Designing a minibinder against a DUF3843 family protein

How does a small helical protein grip a surface where acidic side chains sit right beside greasy ones? It has to cover the hydrophobic groups while leaving the nearby charges either a partner or access to water. That is the problem posed by our target, a DUF3843 family protein from Bacteroidota.

Here is the target's sequence: MNKAINLDIDKEYISAIKKYEEEIEKGPTIEKFANLAFLYWAFAAEQIEFNLPNGISDEWSIIGGDKFVLILEKGLSVFPDSLELAFWKRYFAYRLFLSDFSEEDCKEMISENKVIDSLVPYFFLNMFDENTYSKQIATLREICVDIPTAKNLYILTFIGSQL

And here is the 80-residue starting binder: MDLLEAVILVKERILEWVAEGNVDDEKVADFLRNFVSEEATENIVKHYRRYMESGDVQDLNDLLGLVVVFLVKTYKELAQ

Backbone model:
């Protein structure tokens, strides 16, 4: 049986989405929610750099635009303390709707979270201050290179893939 | 017009204006008002201006994504 994350890594993105939804129903995890929400968001919001090279149609852009917020909200209802899900929700709103999301807002999000379940927010902090978070960025890079889902490949475009 | 046709039409028109490079914001807004709310129109025009000033492909991605998201929202509201 091919897992959703393996389909994601293999760039079978439409199949990965269907499998993530199935797996979430049986055993939800933060990782499954984050990966699924990212794929839906990318279908809608990364049309030039993601959809075109991967052959993702406008019909899937519509589906993605409809679903990415719903998946994040569902994930946060199950995992209300998830740093990564909270981060992606703020980041997607910032990128797409120009909502406020400052360096300070991101630092507060990290400091107020009881459980640090992800290094993902550090890619955003690194945009403002390249020196302070070099250890976190090095670890994040290793994770993204090792597990190259669409979400992790996106992060690598900002922090570089050189180990 | 169905949602897919609207998405294709609006994206094509915006990309034509991006390539043209000298289309004022009110012309873009007047077109968009035929498809989405005034609030959505203002947000899309803001993204259009941001991309035209930056030249950053990420801003173009955001602009096209916003078009899709607001058209989806509009059509869902009409279906109710």

All the structures and binding effects here come from computation, not measurement.

At the start, the binder's first helix lies against target Asp58, Glu59 and Ile62, and its third helix meets target Leu96 and Leu98. Its fourth helix reaches the target's Glu46 to Glu49 loop, along with Ser61, Ile62, Asp66, Arg95 and Phe97. This design is our running best. Each step mutates the running best, and only an improvement is carried forward.

We begin with Lys46→Tyr/Leu66→Phe, and predicted affinity is lower than for the running best. Tyrosine rests on target Leu98 as lysine did, and phenylalanine touches target Leu96 as well as Phe97. But binder His47 loses its hydrogen bond to the target backbone, and the bonds around target Glu49 are rearranged, so the added bulk may unsettle polar contacts.

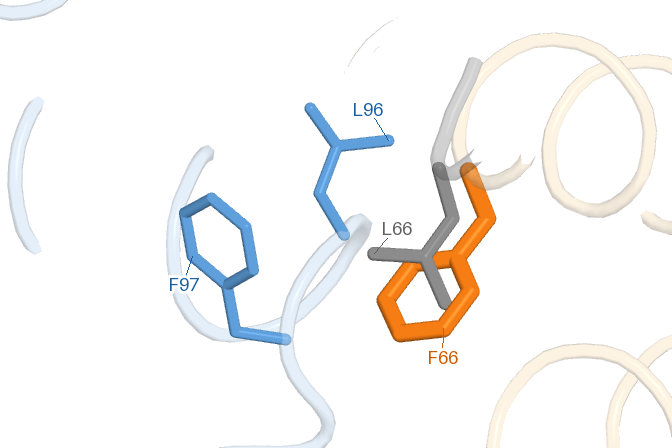
Binder Leu66→Phe beside target Leu96 and Phe97, with the old side chain gray, the new one orange and target residues blue. The close-ups each come from a single predicted structure, whose polar contacts are dashed; the description keeps to bonds found in a majority of the models.

The Leu4→Arg/Leu66→Arg variant should bind less tightly than the running best. Binder position 4 trades packing on target Asp58, Glu59 and Ile62 for a salt bridge to Glu59. Binder position 66 leaves target Phe97 for Leu96 and the Arg95 backbone. The new polar contacts apparently do not repay the lost packing.

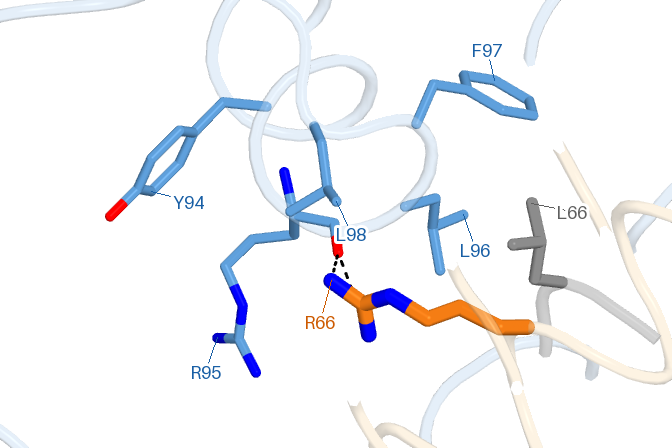
Binder Leu66→Arg beside target Tyr94 through Leu98.

If we make His47→Phe/Leu64→Arg, binding is expected to suffer badly. Phenylalanine reaches target Phe97 but cannot make histidine's hydrogen bond to the Leu96 backbone. Arginine only grazes target Ile48, which leucine packed against, and the binder's backbone bond to target Gln47 disappears. Either mutation could be responsible.

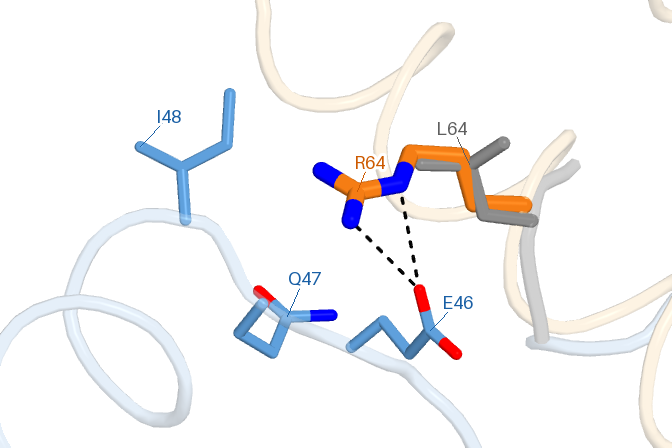
Binder Leu64→Arg with target Glu46, Gln47 and Ile48.

Lys11→Ile/Val72→Ala is modelled as a much poorer binder. The variant has no reliable placement, so we can only consider what is removed. Binder Lys11 offers a hydrogen bond to target Gln47 and a salt bridge to Asp58, neither possible for isoleucine, while binder Val72 covers target Ile62 and Asp66.

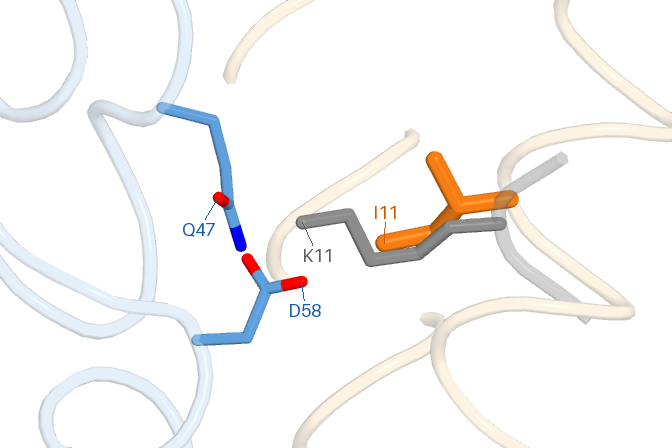
Binder Lys11→Ile with target Gln47 and Asp58.

For Lys46→Ala/Lys76→Glu, computed affinity falls below that of the running best. Alanine scarcely reaches target Leu98, and glutamate replaces a salt bridge to target Asp66 with two neighbouring negative charges. Repulsion is a plausible cause, though lost packing may contribute.

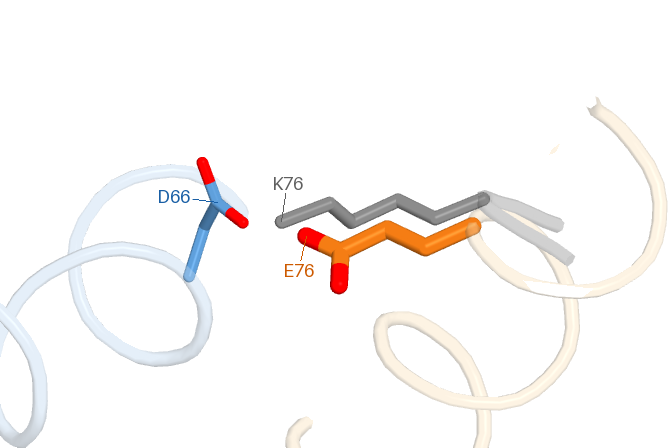
Binder Lys76→Glu next to target Asp66.

His47→Ile/Leu64→His should hold the target more weakly than the running best. Isoleucine keeps contact with target Leu98 but gives up the bond to the Leu96 backbone. The new histidine lies against target Gln47 instead of Ile48, which probably sacrifices a good hydrophobic match.

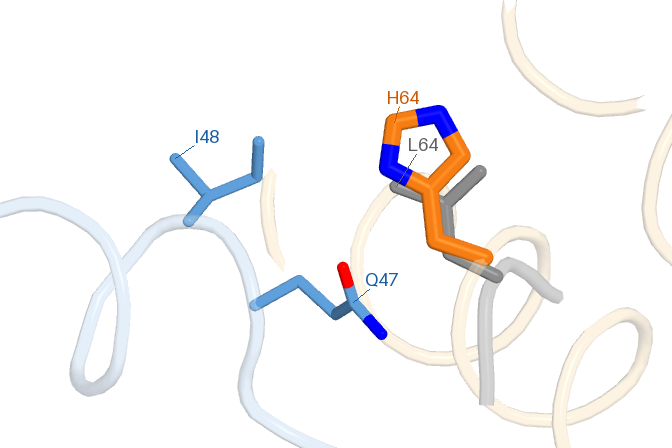
Binder Leu64→His with target Gln47 and Ile48.

If we make Gln58→Met/Asn61→Asp, binding is predicted to improve. Methionine exchanges a hydrogen bond to target Glu49 for packing on Arg95 and Phe158. Aspartate sits near the target's acidic Glu46 and Glu49, yet it bonds to the backbone of Gln47, Ile48 and Glu49, where asparagine reached the backbone only at Ile48. A carboxylate suits a row of backbone NH groups, and that may outweigh the repulsion. Both mutations enter the running best.

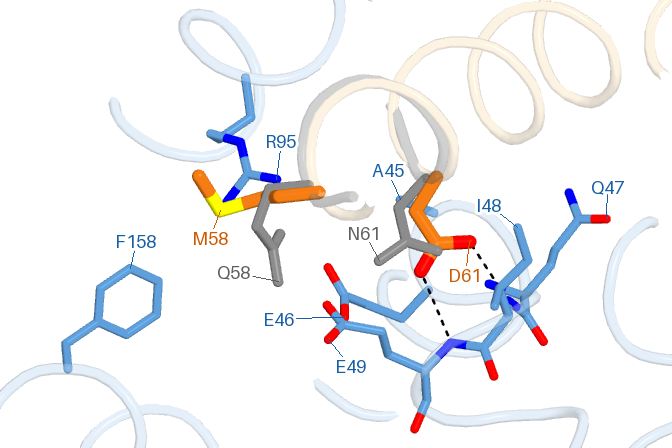
Binder Asn61→Asp and Gln58→Met with target Ala45 through Glu49, Arg95 and Phe158.

Asp62→Glu/Val68→Ala behaves in the prediction as a far weaker binder. Binder Asp62 pairs with target Arg95, and binder Val68 rests on target Ser61. Lengthening one and trimming the other may spoil the fit, but the variant's position is too uncertain to tell.

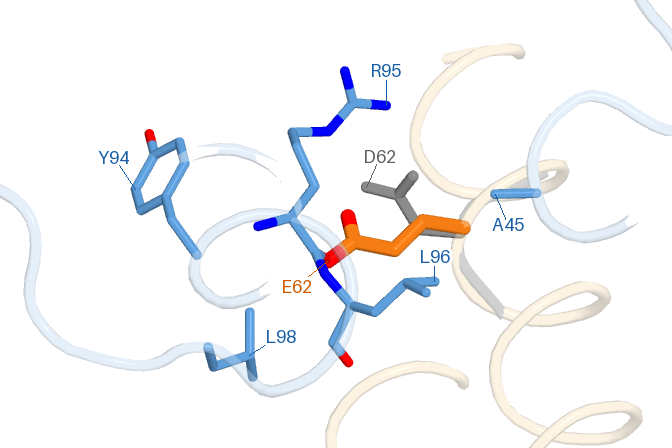
Binder Asp62→Glu, overlaid on the earlier design's pose, near target Ala45, Arg95 and Leu96.

With Ile8→Arg/His47→Val, predicted affinity is similar to that of the running best. Binder position 8, previously hardly in contact, gains salt bridges to target Asp58 and Glu59. Valine stays on target Leu98 without the Leu96 backbone bond. The effects may cancel, or both may be small.

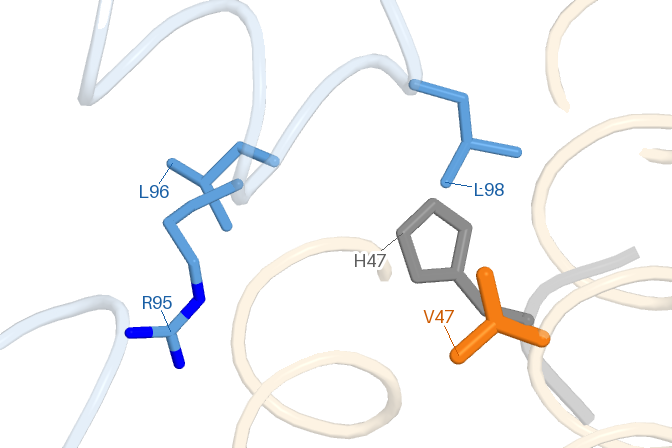
Binder His47→Val with target Arg95, Leu96 and Leu98.

The Val57→Gly/Leu64→Met variant should bind much less tightly than the running best. Glycine abandons valine's packing on target Ile48 and Glu49. Methionine preserves the backbone bond to target Gln47, but it too comes off Ile48. Uncovering that isoleucine is a likely cost, and glycine may also loosen the helix.

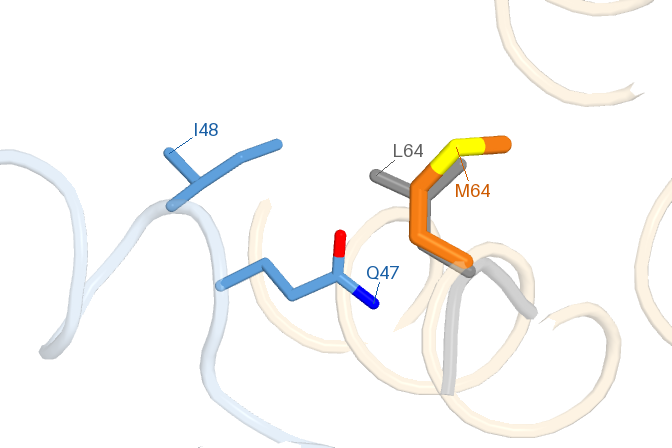
Binder Leu64→Met beside target Gln47 and Ile48.

If we introduce Asp61→Ile/Leu64→Phe, we expect binding to be severely compromised. No dependable arrangement of the complex emerges. Chemically, isoleucine cannot accept aspartate's hydrogen bonds from the target loop, and phenylalanine may be too bulky for leucine's place against target Ile48.

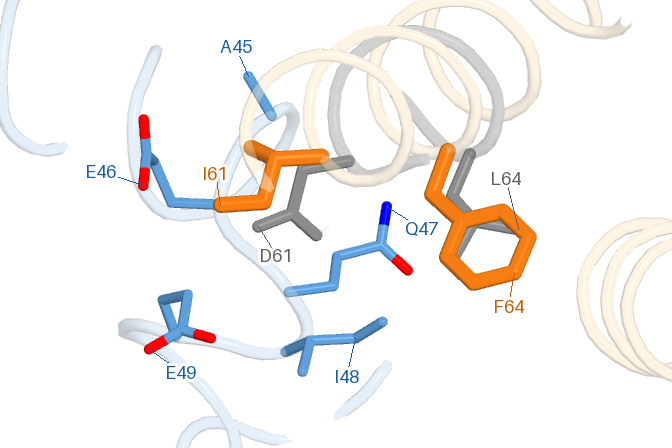
Binder Asp61→Ile and Leu64→Phe along target Ala45 through Glu49.

His47→Glu/Asp62→Tyr is modelled as equivalent to the running best. Glutamate loses the bond to target Leu96 and most contact with Leu98. Tyrosine gives up the salt bridge to target Arg95 but lies against Trp41, Ala45 and Arg95, so new packing may compensate.

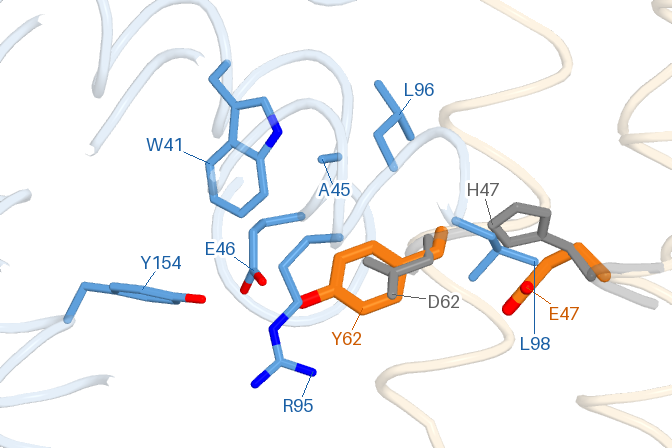
Binder Asp62→Tyr and His47→Glu with target Trp41, Ala45, Arg95, Leu96 and Leu98.

For His47→Arg/Phe70→Tyr, computed affinity is about level with the running best. Arginine bonds to the target backbone at Arg95 as well as Leu96, while tyrosine largely withdraws from target Phe97. An extra hydrogen bond, in this company, brings no net gain.

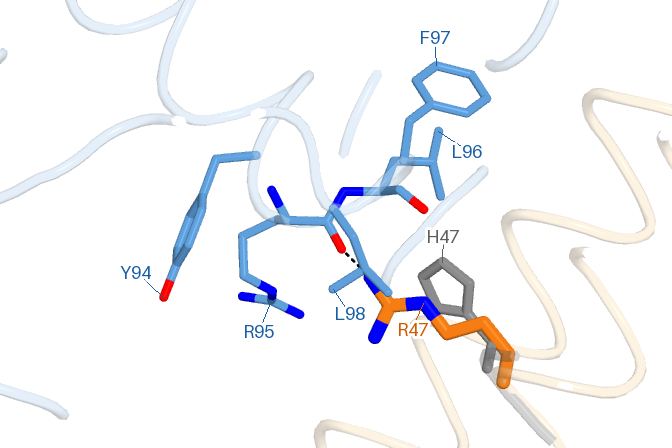
Binder His47→Arg beside target Tyr94 through Leu98.

His47→Tyr/Met58→Gln should bind about as well as the running best. Tyrosine moves the backbone bond from target Leu96 to Arg95, and the restored glutamine only brushes target Glu49, Arg95 and Phe158. This suggests that binder Asp61 matters more than Met58 in their shared gain, although the tyrosine clouds the comparison.

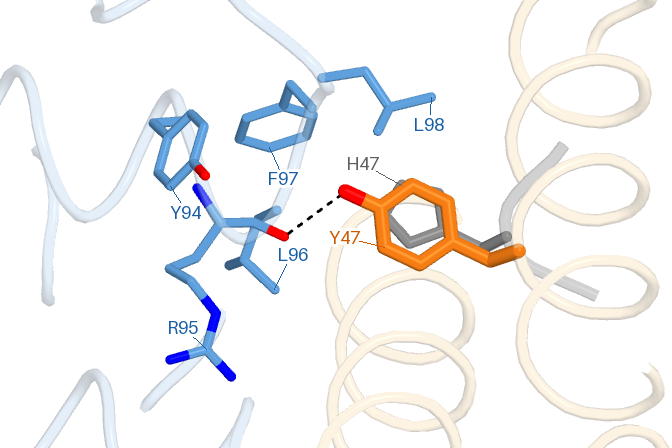
Binder His47→Tyr beside target Tyr94 through Leu98.

If we make Lys46→Met/Asp62→Asn, predicted binding is essentially untouched. Methionine takes over lysine's contact with target Leu98, and asparagine meets target Arg95 with a hydrogen bond in place of a salt bridge. Binder position 62 seems not to need a charge.

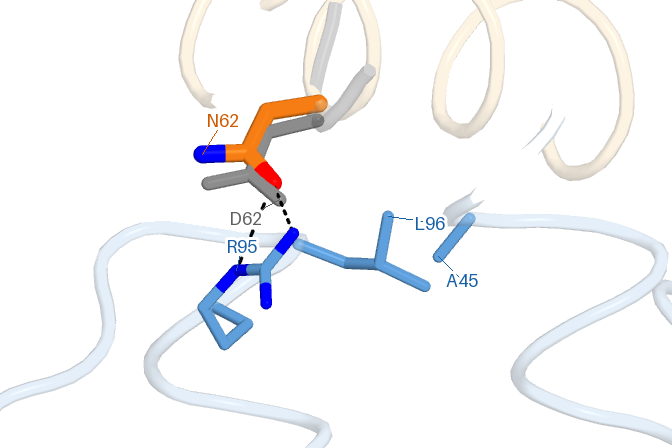
Binder Asp62→Asn with target Ala45, Arg95 and Leu96.

Asp62→Ser/Leu78→Ala comes out as an improved binder in the prediction. Serine gives up the salt bridge to target Arg95, bonds to its backbone instead, and removes a negative charge near target Glu46. Asparagine also removed that charge without a net gain, so serine's small size or backbone bond may matter. Binder position 78 has no lasting target contact before or after, but could act indirectly. We carry both mutations forward.

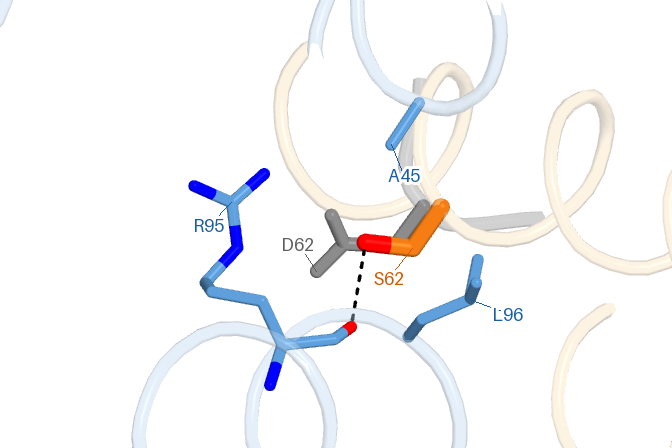
Binder Asp62→Ser with target Ala45, Arg95 and Leu96.

With Leu4→Phe/Leu66→Glu, predicted affinity is far below that of the running best. The variant cannot be placed with confidence. Phenylalanine may crowd leucine's spot on target Asp58, Glu59 and Ile62, while glutamate puts a charge where the other leucine met the target's nonpolar Leu96 and Phe97.

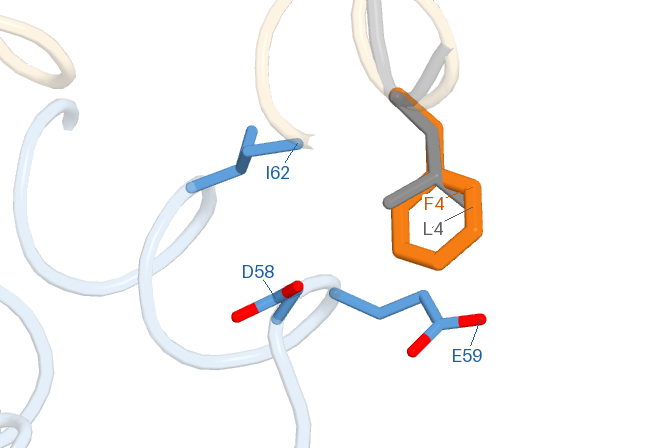
Binder Leu4→Phe, overlaid on the earlier design's pose, near target Asp58, Glu59 and Ile62.

The Leu66→Ala/Val67→Ile variant should bind more tightly than the running best. Alanine surrenders leucine's packing on target Leu96 and Phe97, only skimming Leu96. Meanwhile binder Asn43 gains packing and a backbone hydrogen bond at target Phe97, and binder His47 settles against target Leu96. Perhaps the smaller side chain lets the third helix approach. Binder position 67 stays without stable target contact, though isoleucine might help the fold. Both mutations are kept.

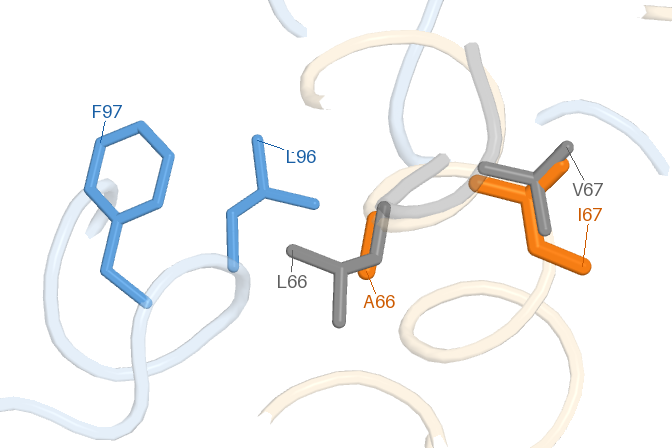
Binder Leu66→Ala and Val67→Ile with target Leu96 and Phe97.

That brings us to the best design overall, Gln58→Met/Asn61→Asp/Asp62→Ser/Leu66→Ala/Val67→Ile/Leu78→Ala. It is predicted to bind far better than the starting design, and its interface is modelled with confidence.

Its sequence is: MDLLEAVILVKERILEWVAEGNVDDEKVADFLRNFVSEEATENIVKHYRRYMESGDVMDLDSLLGAIVVFLVKTYKEAAQ

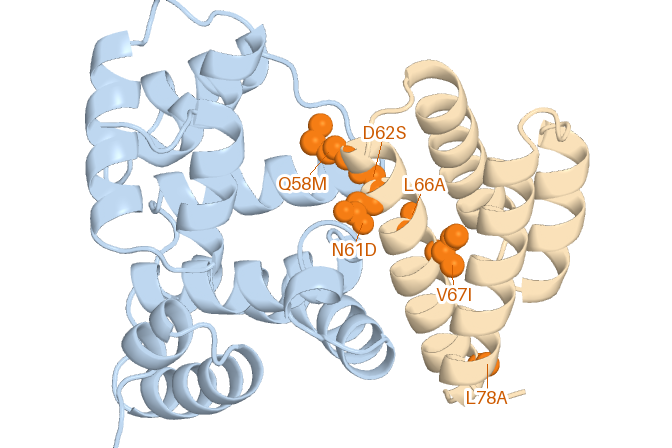
The whole final complex, with the target pale blue, the binder pale orange and side chains that differ from the start as orange spheres.

So what does this target want? Because the mutations come in pairs, our reading of any single position is an inference. The predictions favor a fourth helix that grips the target's Glu46 to Glu49 loop, with binder Asp61 accepting backbone hydrogen bonds and binder Val57, Leu60 and Leu64 covering target Ile48. They favor keeping aliphatic side chains at binder positions 3, 4, 7, 68 and 72 around target Ile62, and binder Lys11 and Lys76 opposite target Asp58 and Asp66.

Along the target's Arg95 to Leu98 stretch, they favor a small polar residue at binder position 62 and a small nonpolar one at 66, with binder Asn43, Val69 and Phe70 meeting target Phe97. Binder positions 47 and 58 appear more forgiving. The predictions argue against replacing binder Leu4 or Leu64, putting charge or an aromatic ring at 66, placing an acid at 76, stripping the polar groups from 11 or 61, and shrinking the valines at 57, 68 or 72.